# A nanobody against a DUF3303 domain-containing protein, design by design

The target is a DUF3303 domain-containing protein from Flavobacteriales, and the binder is a nanobody; both chains are numbered sequentially from their first residue.

Target sequence: MNRRIKLLWDFRGPAAKETAKHHAIHLKDFVKKEALALDIVGSNDLSEFHSVAFMVVEESMMIQIRDALLPHRGEVYVE

Starting nanobody, the first reference: QVQLQESGGGLVQAGGSLRLSCAASGTGLIIDEMGWYRQAPGKERELVASITILGRTKYADSVKGRFTISRDNAKNTVYLQMNSLKPEDTAVYYCAVDSFLLDYSTGPRRYWGQGTQVTVSS

Modelled complex:
Amino acid sequence: MNRRIKLLWDFRGPAAKETAKHHAIHLKDFVKKEALALDIVGSNDLSEFHSVAFMVVEESMMIQIRDALLPHRGEVYVE
Amino acid sequence: QVQLQESGGGLVQAGGSLRLSCAASGTGLIIDEMGWYRQAPGKERELVASITILGRTKYADSVKGRFTISRDNAKNTVYLQMNSLKPEDTAVYYCAVDSFLLDYSTGPRRYWGQGTQVTVSS
Repeated sequence: MNRRIKLLWDFRGPAAKETAKHHAIHLKDFVKKEALALDIVGSNDLSEFHSVAFMVVEESMMIQIRDALLPHRGEVYVE
Repeated sequence: QVQLQESGGGLVQAGGSLRLSCAASGTGLIIDEMGWYRQAPGKERELVASITILGRTKYADSVKGRFTISRDNAKNTVYLQMNSLKPEDTAVYYCAVDSFLLDYSTGPRRYWGQGTQVTVSS
């Protein structure tokens, strides 16, 4: 059983919220286009000028997706 | 901007083979879906084959079993191996690449190659 990894993209500044939302839409399209098994994608506002987009992947796919989409960081995903 | 360099077209007898290549380059970019389209005189441009960044493929029904698309992500290059060529495959073949900026500030844009002629004689 492989771990699940939450890949994160950080967006900062006055457009952070809008950019994170738009990136999450792209991530949802990527999940669909690539027929990935996990569909855990979204965005969160961490502060007024800092938002994140995220996508959860199986550990076995992490390196391929990291290299393809260049997230800024990753953490172990616990439901 | 994405720059595309296509190669591999030419004249070939029916039943023969050709391999098309398209290398994509640019700074500050992610190269996403890549593919090949073709256009015969007087006809609309049609999808021949496409391949996603993780390697999922689509093929036009008319080329299934004869053509194989592949990509090398380290080189941002897509290939189309065309076997068992028929006169009906005669067309200009265009590389198409979807790309977006590394900062994800914009959605993807599609870029087209200049086209390479493939001519299949009977």

The structures and outcomes below are all computed, read from a model's own scoring of the interface, and none has been measured.

1. This design edits Leu54 in the second binding loop (CDR2) and two residues in the third (CDR3): L54I, F100Y and Y104F. For binding to the target, the set is predicted to be strongly harmful, so the reference stands. In the reference, Leu54 nestles among the target's Phe30, Glu34, Gln64 and Ile65, and its backbone hydrogen-bonds to Glu34. Tyr104 rests on the target's Phe11 and His23, while Phe100 only grazes Leu69. The model finds no reliable placement for the variant, so its contacts can't be compared, and the three edits can't be told apart.

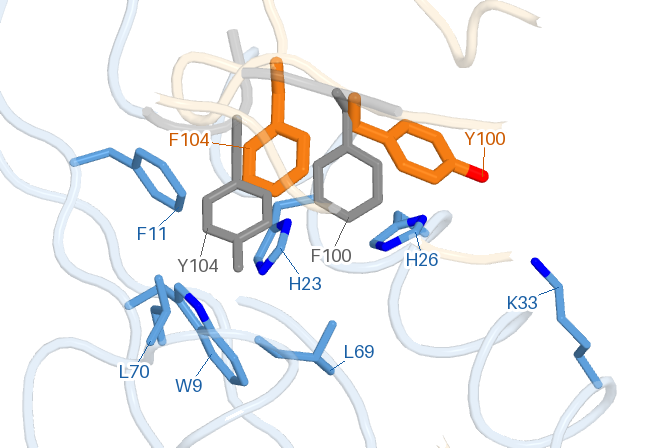
Y104F and F100Y, laid onto the earlier design's pose, with the old side chains in gray, the new ones in orange and target residues such as Phe11, His23 and Leu69 in blue. Here and below, any dashes link polar atoms that lie close in one sampled model; the description keeps to bonds found in a majority of the models.

2. Two CDR3 edits come next, S105L and P108L. Relative to the reference, they are predicted to make the interaction with the target weaker, and neither is kept. Ser105 and Pro108 start with no lasting contact. Leu105 gains plenty: it lies against the target's Glu18 and Thr19, and its backbone hydrogen-bonds to His22. Leu108 merely brushes His26 and Lys33. The added contacts don't explain the poorer prediction, a reminder that more contact is not always better.

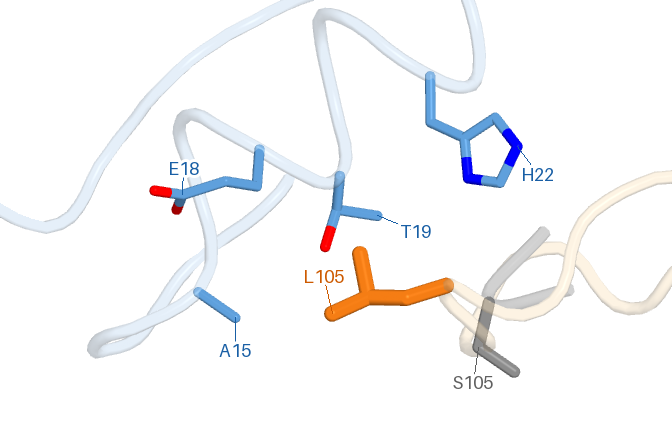
S105L beside the target's Glu18, Thr19 and His22.

3. Here the edits are I53Y and G55Y in CDR2, with F100S in CDR3. The variant is predicted to lose a great deal of affinity, and the reference is unchanged. Ile53 sits on the target's Phe30 and Ala68 and forms a backbone hydrogen bond to Glu34; Gly55 lightly touches Glu34, and Phe100 touches Leu69. The modelled position of the variant is too uncertain to show what replaces these contacts. One possible reason is bulk, since two tyrosines are much larger than the isoleucine and glycine they replace.

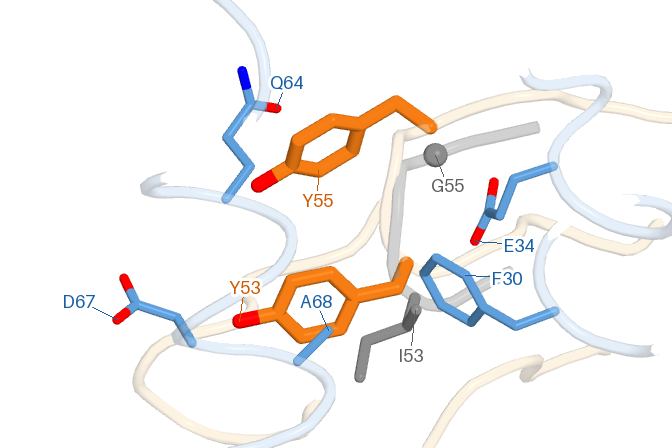
I53Y and G55Y near the target's Phe30, Glu34 and Ala68.

4. This design combines I53Y and R56N in CDR2 with L102W in CDR3. For binding to the target, the combination is predicted to be strongly harmful, and it is dropped. Besides the Ile53 contacts already described, the reference has Arg56 lying along the target's Glu34 and Ala35, and Leu102 against Leu70. Again the variant has no trustworthy pose. Asparagine is shorter than arginine and uncharged, so it may serve less well beside acidic Glu34, but this design can't isolate that effect.

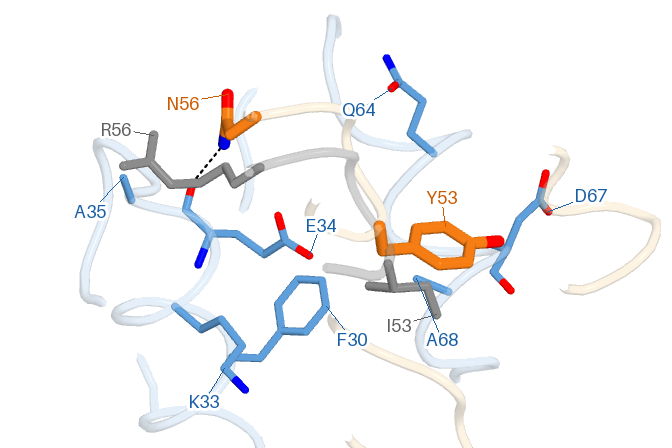
I53Y and R56N near the target's Phe30, Glu34, Ala35 and Ala68.

5. The edits are T52E and L54R in CDR2 and D103M in CDR3. Relative to the reference, they are predicted to make the interaction with the target much weaker, and the reference stays. Thr52 contacts the target's Lys33 and Glu34, with a hydrogen bond to Glu34; Leu54 fills its mostly greasy site; Asp103 just reaches Phe11. No dependable new contacts can be read. A likely problem is charge: T52E sets an acid beside the acidic Glu34, and L54R puts a charged group where Leu54 met Phe30 and Ile65.

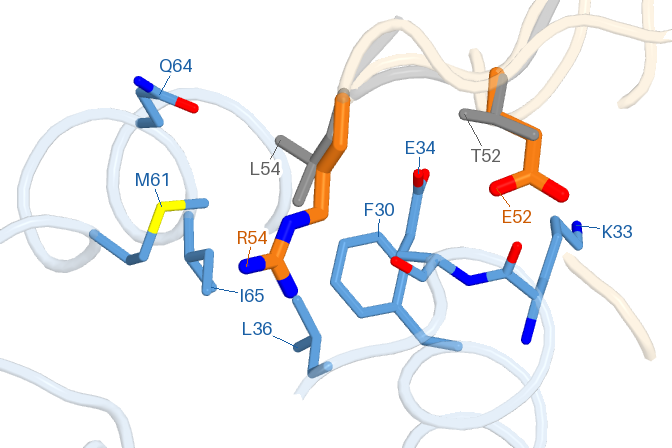
T52E and L54R, laid onto the earlier design's pose, near the target's Phe30, Lys33, Glu34 and Ile65.

6. One edit falls in each binding loop: D32N in CDR1, L54V in CDR2 and Y104K in CDR3. The variant is predicted to lose affinity by a wide margin, and none of the three is carried forward. Asp32 forms a salt bridge with the target's Lys33 but also lies near Glu34, which has the same charge. Asparagine cannot form that salt bridge, valine is smaller than leucine, and lysine lacks the aromatic ring that tyrosine rests on Phe11 and His23. Any of these could contribute; with the variant's pose unresolved, the share of each is unknown.

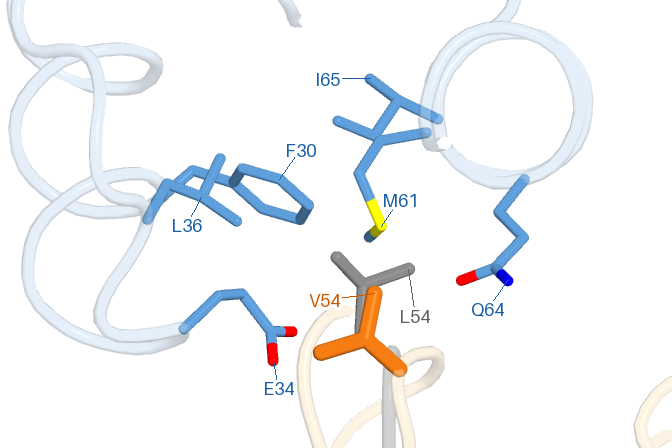
L54V, laid onto the earlier design's pose, near the target's Phe30, Glu34, Gln64 and Ile65.

7. I53N and R56H in CDR2 are joined by D103M in CDR3. For binding to the target, this set is predicted to be strongly harmful, so the reference holds. This time the contacts can be read. Asn53 keeps the backbone hydrogen bond to the target's Glu34 and the contact with Ala68, but loses Phe30. His56 still meets Glu34, now with a side-chain hydrogen bond to its backbone, but leaves Ala35. Met103 finds no steady partner, and Thr52 loses its packing against Glu34. Polar asparagine probably suits Phe30 less well than isoleucine does.

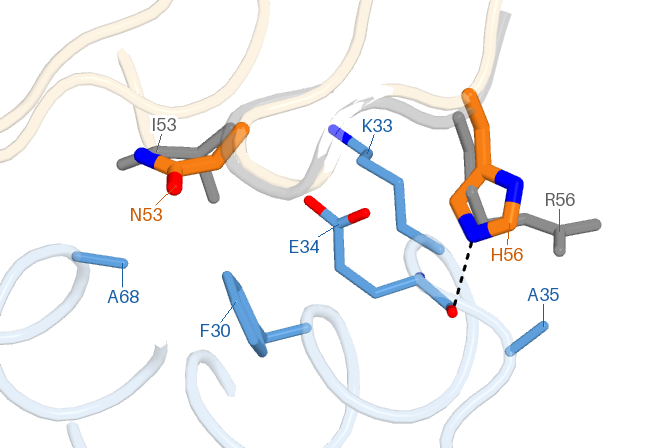
I53N and R56H near the target's Phe30, Glu34, Ala35 and Ala68.

8. This design pairs D32L in CDR1 with T106E in CDR3. Relative to the reference, the pair is predicted to make the interaction with the target stronger, and both edits join the reference. Asp32 gives up its salt bridge with the target's Lys33, and Leu32 lies against Asp29, Phe30 and Lys33 instead. The binder's Asp98 now forms a salt bridge with Lys33, and Glu33 packs there too. Glu106 only skims His22. A plausible reason is that leucine suits Phe30 and avoids aspartate's repulsion from Glu34, while Asp98 still answers the lysine's charge.

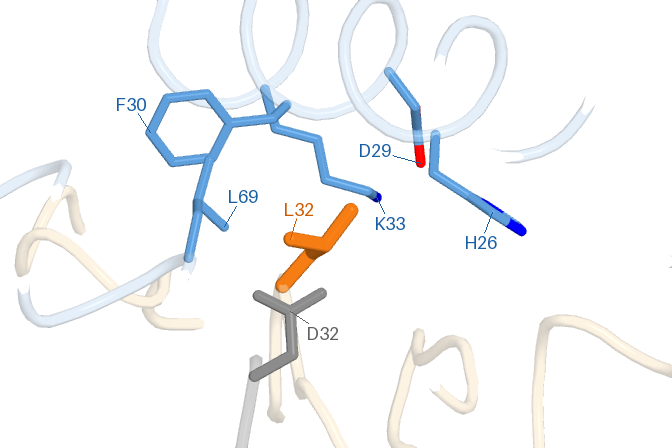
D32L near the target's Asp29, Phe30 and Lys33.

9. I53Y in CDR2 is tried with S105Q in CDR3. The variant is predicted to lose much of its affinity, and the reference stays as it is. Tyr53 keeps its backbone hydrogen bond to the target's Glu34 and its contact with Ala68, but not Phe30. The neighboring Leu54 also leaves Phe30 and shifts toward Met61, and Asp98 no longer packs on Lys33. Gln105 gains a hydrogen bond to Thr19 while keeping its backbone bond to His22. Tyrosine may simply be too large for isoleucine's place.

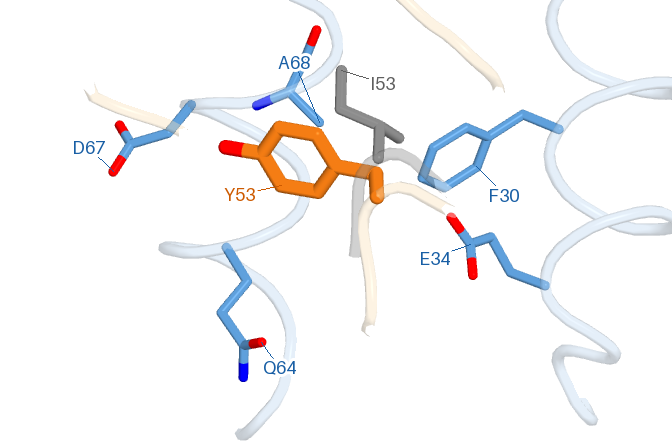
I53Y near the target's Phe30, Glu34 and Ala68.

10. The edits are D103L and R109H, both in CDR3. For binding to the target, they are predicted to be inconsequential, and the reference is kept. Neither Asp103 nor Arg109 has a lasting contact with the target in the reference, and neither replacement gains one. Little change is what one would expect where side chains don't engage the target.

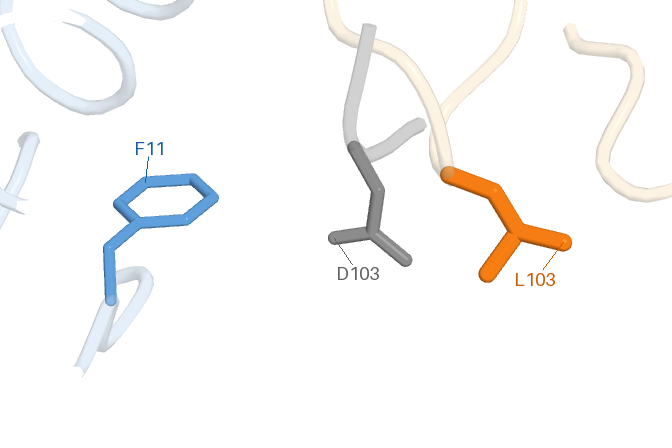
D103L near the target's Phe11.

11. Two more CDR3 residues change, by D98E and L102Y. Relative to the reference, the edits are predicted to make the interaction with the target weaker, and they are set aside. Glu98 keeps the salt bridge with the target's Lys33 but loses the packing that Asp98 had there. Tyr102, replacing a leucine with no steady contact, only glances against Trp9 and His72. Glutamate has the same charge as aspartate but is longer, so length may matter here, though L102Y could share the blame.

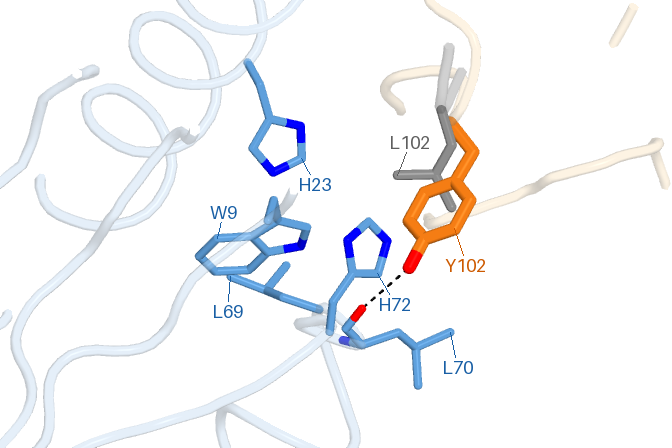
L102Y near the target's Trp9, Leu70 and His72.

12. This design brings E33W in CDR1 together with D103G and S105L in CDR3. The variant is predicted to gain affinity, and all three edits enter the reference. Trp33 still packs on the target's Lys33 but gives up Glu33's salt bridge, while Asp98 remains to pair with that lysine. Gly103 lightly touches Phe11 and Thr19. Leu105 covers Glu18, Thr19 and His22, where Ser105 had only a backbone hydrogen bond to His22. Larger, greasier side chains probably cover more of this surface, but the gain belongs to the set.

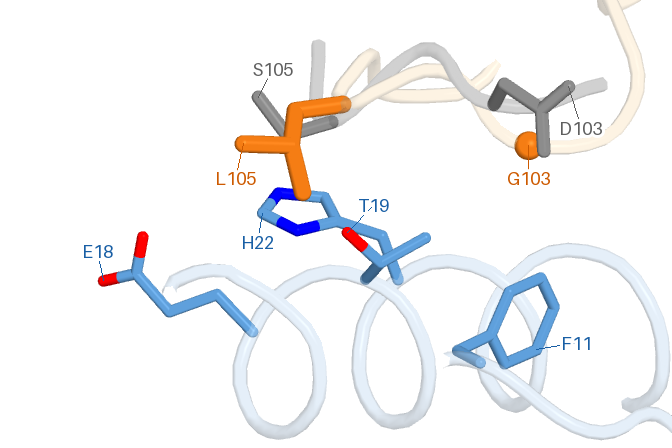
S105L and D103G near the target's Phe11, Glu18, Thr19 and His22.

13. I53T in CDR2 is combined with G107P in CDR3. For binding to the target, the pair is predicted to be strongly harmful, and the reference is unchanged. Thr53 keeps Phe30 and the backbone hydrogen bond to Glu34 but loses the target's Ala68. Leu32 loses its contacts with Asp29, Phe30 and Lys33, and Pro107 loses Gly107's faint touch on His22 and His26. A few new contacts, such as Ile30 on Leu70, don't make up for this. Threonine is smaller and more polar than isoleucine, which may suit this greasy spot less.

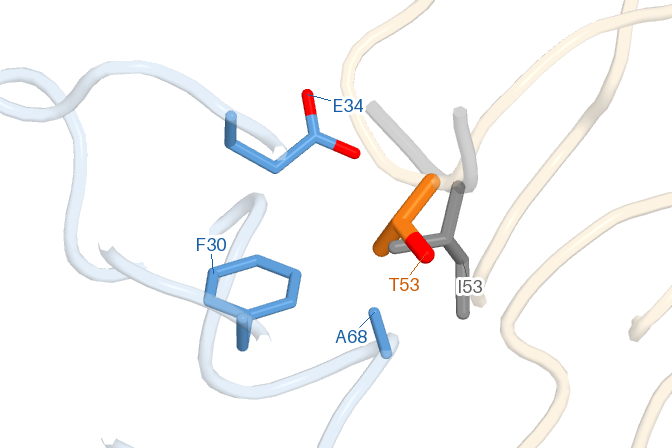
I53T near the target's Phe30, Glu34 and Ala68.

14. Neighboring CDR3 residues change in G107P and P108L. Relative to the reference, they are predicted to make the interaction with the target stronger, and both are adopted. Pro107 keeps the light touch on the target's His22 and His26. Residue 108 moves from Ile25 and His26, where proline sat, to Asp29, where leucine packs. Leu54 also gains contact with Ile65, though Arg110 now lies near the like-charged Lys33. These modest shifts don't fully account for the gain.

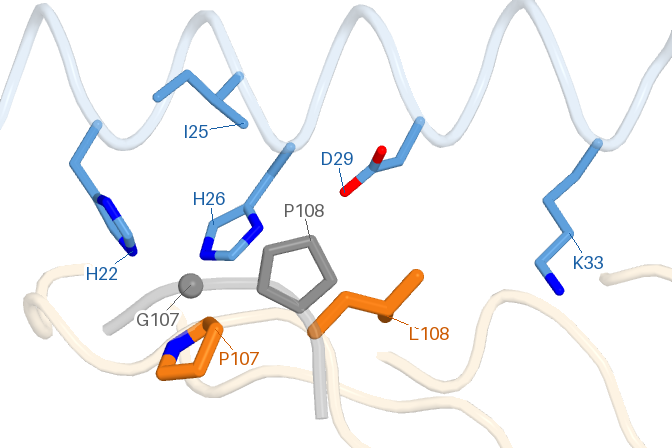
P108L and G107P near the target's His22, Ile25, His26 and Asp29.

15. L54V in CDR2 is paired with F100Y in CDR3. The variant is predicted to lose affinity heavily, and neither edit is kept. Val54 holds on to the target's Phe30 and Glu34 and reaches Met61, but loses Gln64, Ile65 and the backbone hydrogen bond to Glu34. Tyr100 gains a hydrogen bond to His23 and stays on His26. Elsewhere, Ile53 and Leu105 lose their backbone hydrogen bonds, even as Arg56 gains a salt bridge with Glu34. Valine is probably too short to fill leucine's site.

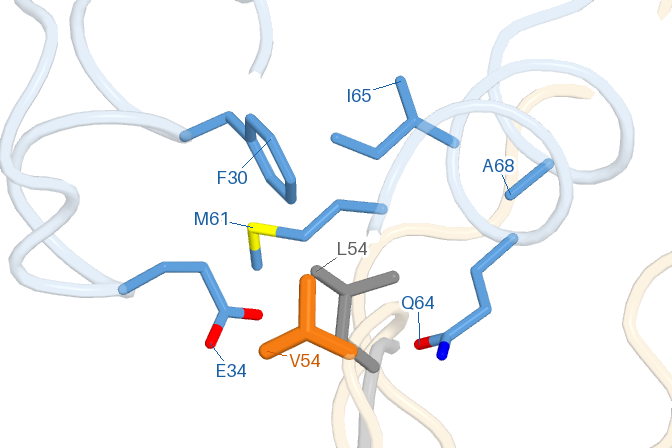
L54V near the target's Phe30, Glu34, Met61, Gln64 and Ile65.

16. The edits are W33E in CDR1, with S99A and L105F in CDR3. For binding to the target, they are predicted to be harmful, and the reference stands. Glu33 regains a salt bridge with the target's Lys33, and residue 99 touches nothing steadily before or after. Phe105 still covers Glu18, Thr19 and His22 but loses the backbone hydrogen bond to His22. With Asp98 already pairing with Lys33, a second acid may add less than tryptophan's bulk.

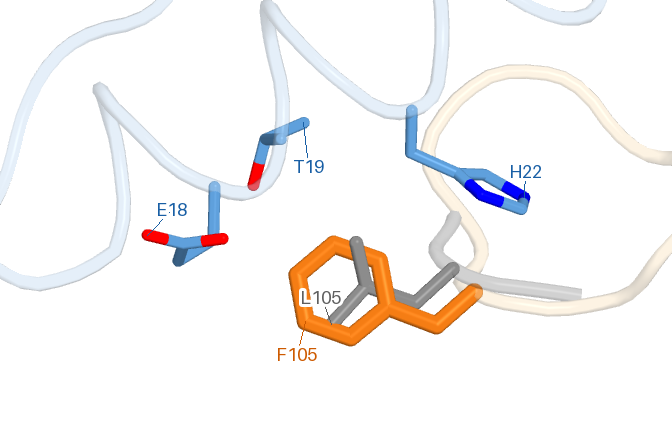
L105F near the target's Glu18, Thr19 and His22.

17. L54F and R56G in CDR2 are tried with F100V in CDR3. Relative to the reference, they are predicted to make the interaction with the target much weaker, and none is retained. The reference has Leu54 in its greasy site, Arg56 along the target's Glu34, and Phe100 against His23 and His26. The variant's placement is too doubtful to interpret. Glycine has no side chain to offer Glu34, and valine no ring for the histidines, so lost contact is a reasonable guess.

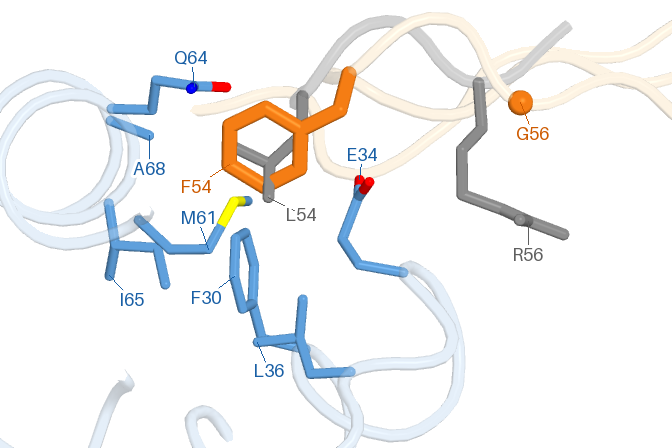
L54F and R56G near the target's Phe30, Glu34, Gln64 and Ile65.

18. L32F in CDR1 is joined by D98P in CDR3. The variant is predicted to lose affinity by a large margin, and the reference remains. Leu32 packs on the target's Asp29, Phe30 and Lys33, while Asp98 forms the salt bridge with Lys33. Proline has no charge with which to replace that bridge, a likely part of the loss, though the unsettled pose leaves the role of L32F open.

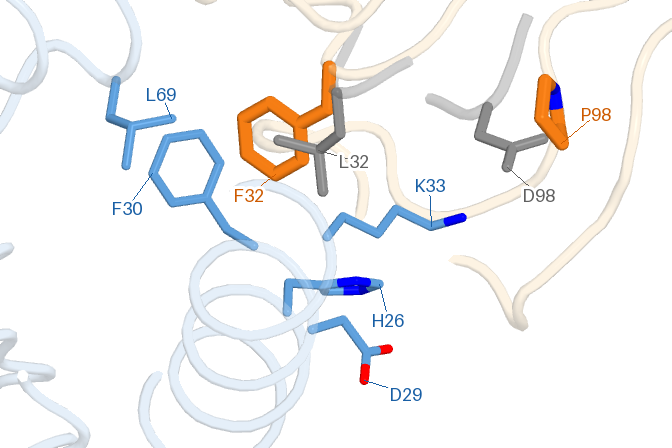
L32F and D98P near the target's Asp29, Phe30 and Lys33.

The best design overall is therefore the one reached in paragraph 14. It carries D32L, E33W, D103G, S105L, T106E, G107P and P108L, and is predicted to bind far better than the starting nanobody.

Final sequence: QVQLQESGGGLVQAGGSLRLSCAASGTGLIILWMGWYRQAPGKERELVASITILGRTKYADSVKGRFTISRDNAKNTVYLQMNSLKPEDTAVYYCAVDSFLLGYLEPLRRYWGQGTQVTVSS

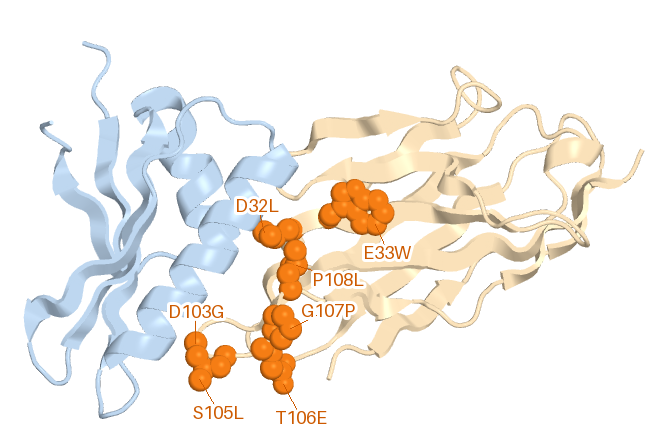
The whole final complex, with the target in pale blue, the binder in pale orange and the side chains that differ from the start as orange spheres.

What this target wants from a binder, as far as the predictions show, is a greasy core with well-placed charge beside it. In CDR2, they favor isoleucine at 53, against the target's Phe30 and Ala68, and leucine at 54, among Phe30, Glu34, Gln64 and Ile65. Every replacement tried at either position, whether larger, smaller or polar, came in a design predicted to be far worse, though always alongside other edits. Thr52 and Arg56 sit by the acidic Glu34 and also look worth keeping; an added acid there is best avoided.

The target's Lys33 favors one well-placed acid, Asp98, with greasy or aromatic neighbors: leucine at 32, which also reaches Phe30, and tryptophan at 33. Lengthening Asp98 or replacing it with proline accompanied poorer predictions.

In CDR3, leucine at 105 suits the surface formed by Glu18, Thr19 and His22, and an aromatic residue at 100 suits His23 and His26. Context matters, though: S105L and P108L appeared together in a weaker early design, yet both belong to the best one. Positions without steady contact, such as 109, seem to offer little to gain. Because nearly every lesson comes from edits made together, testing them singly would be the natural next step.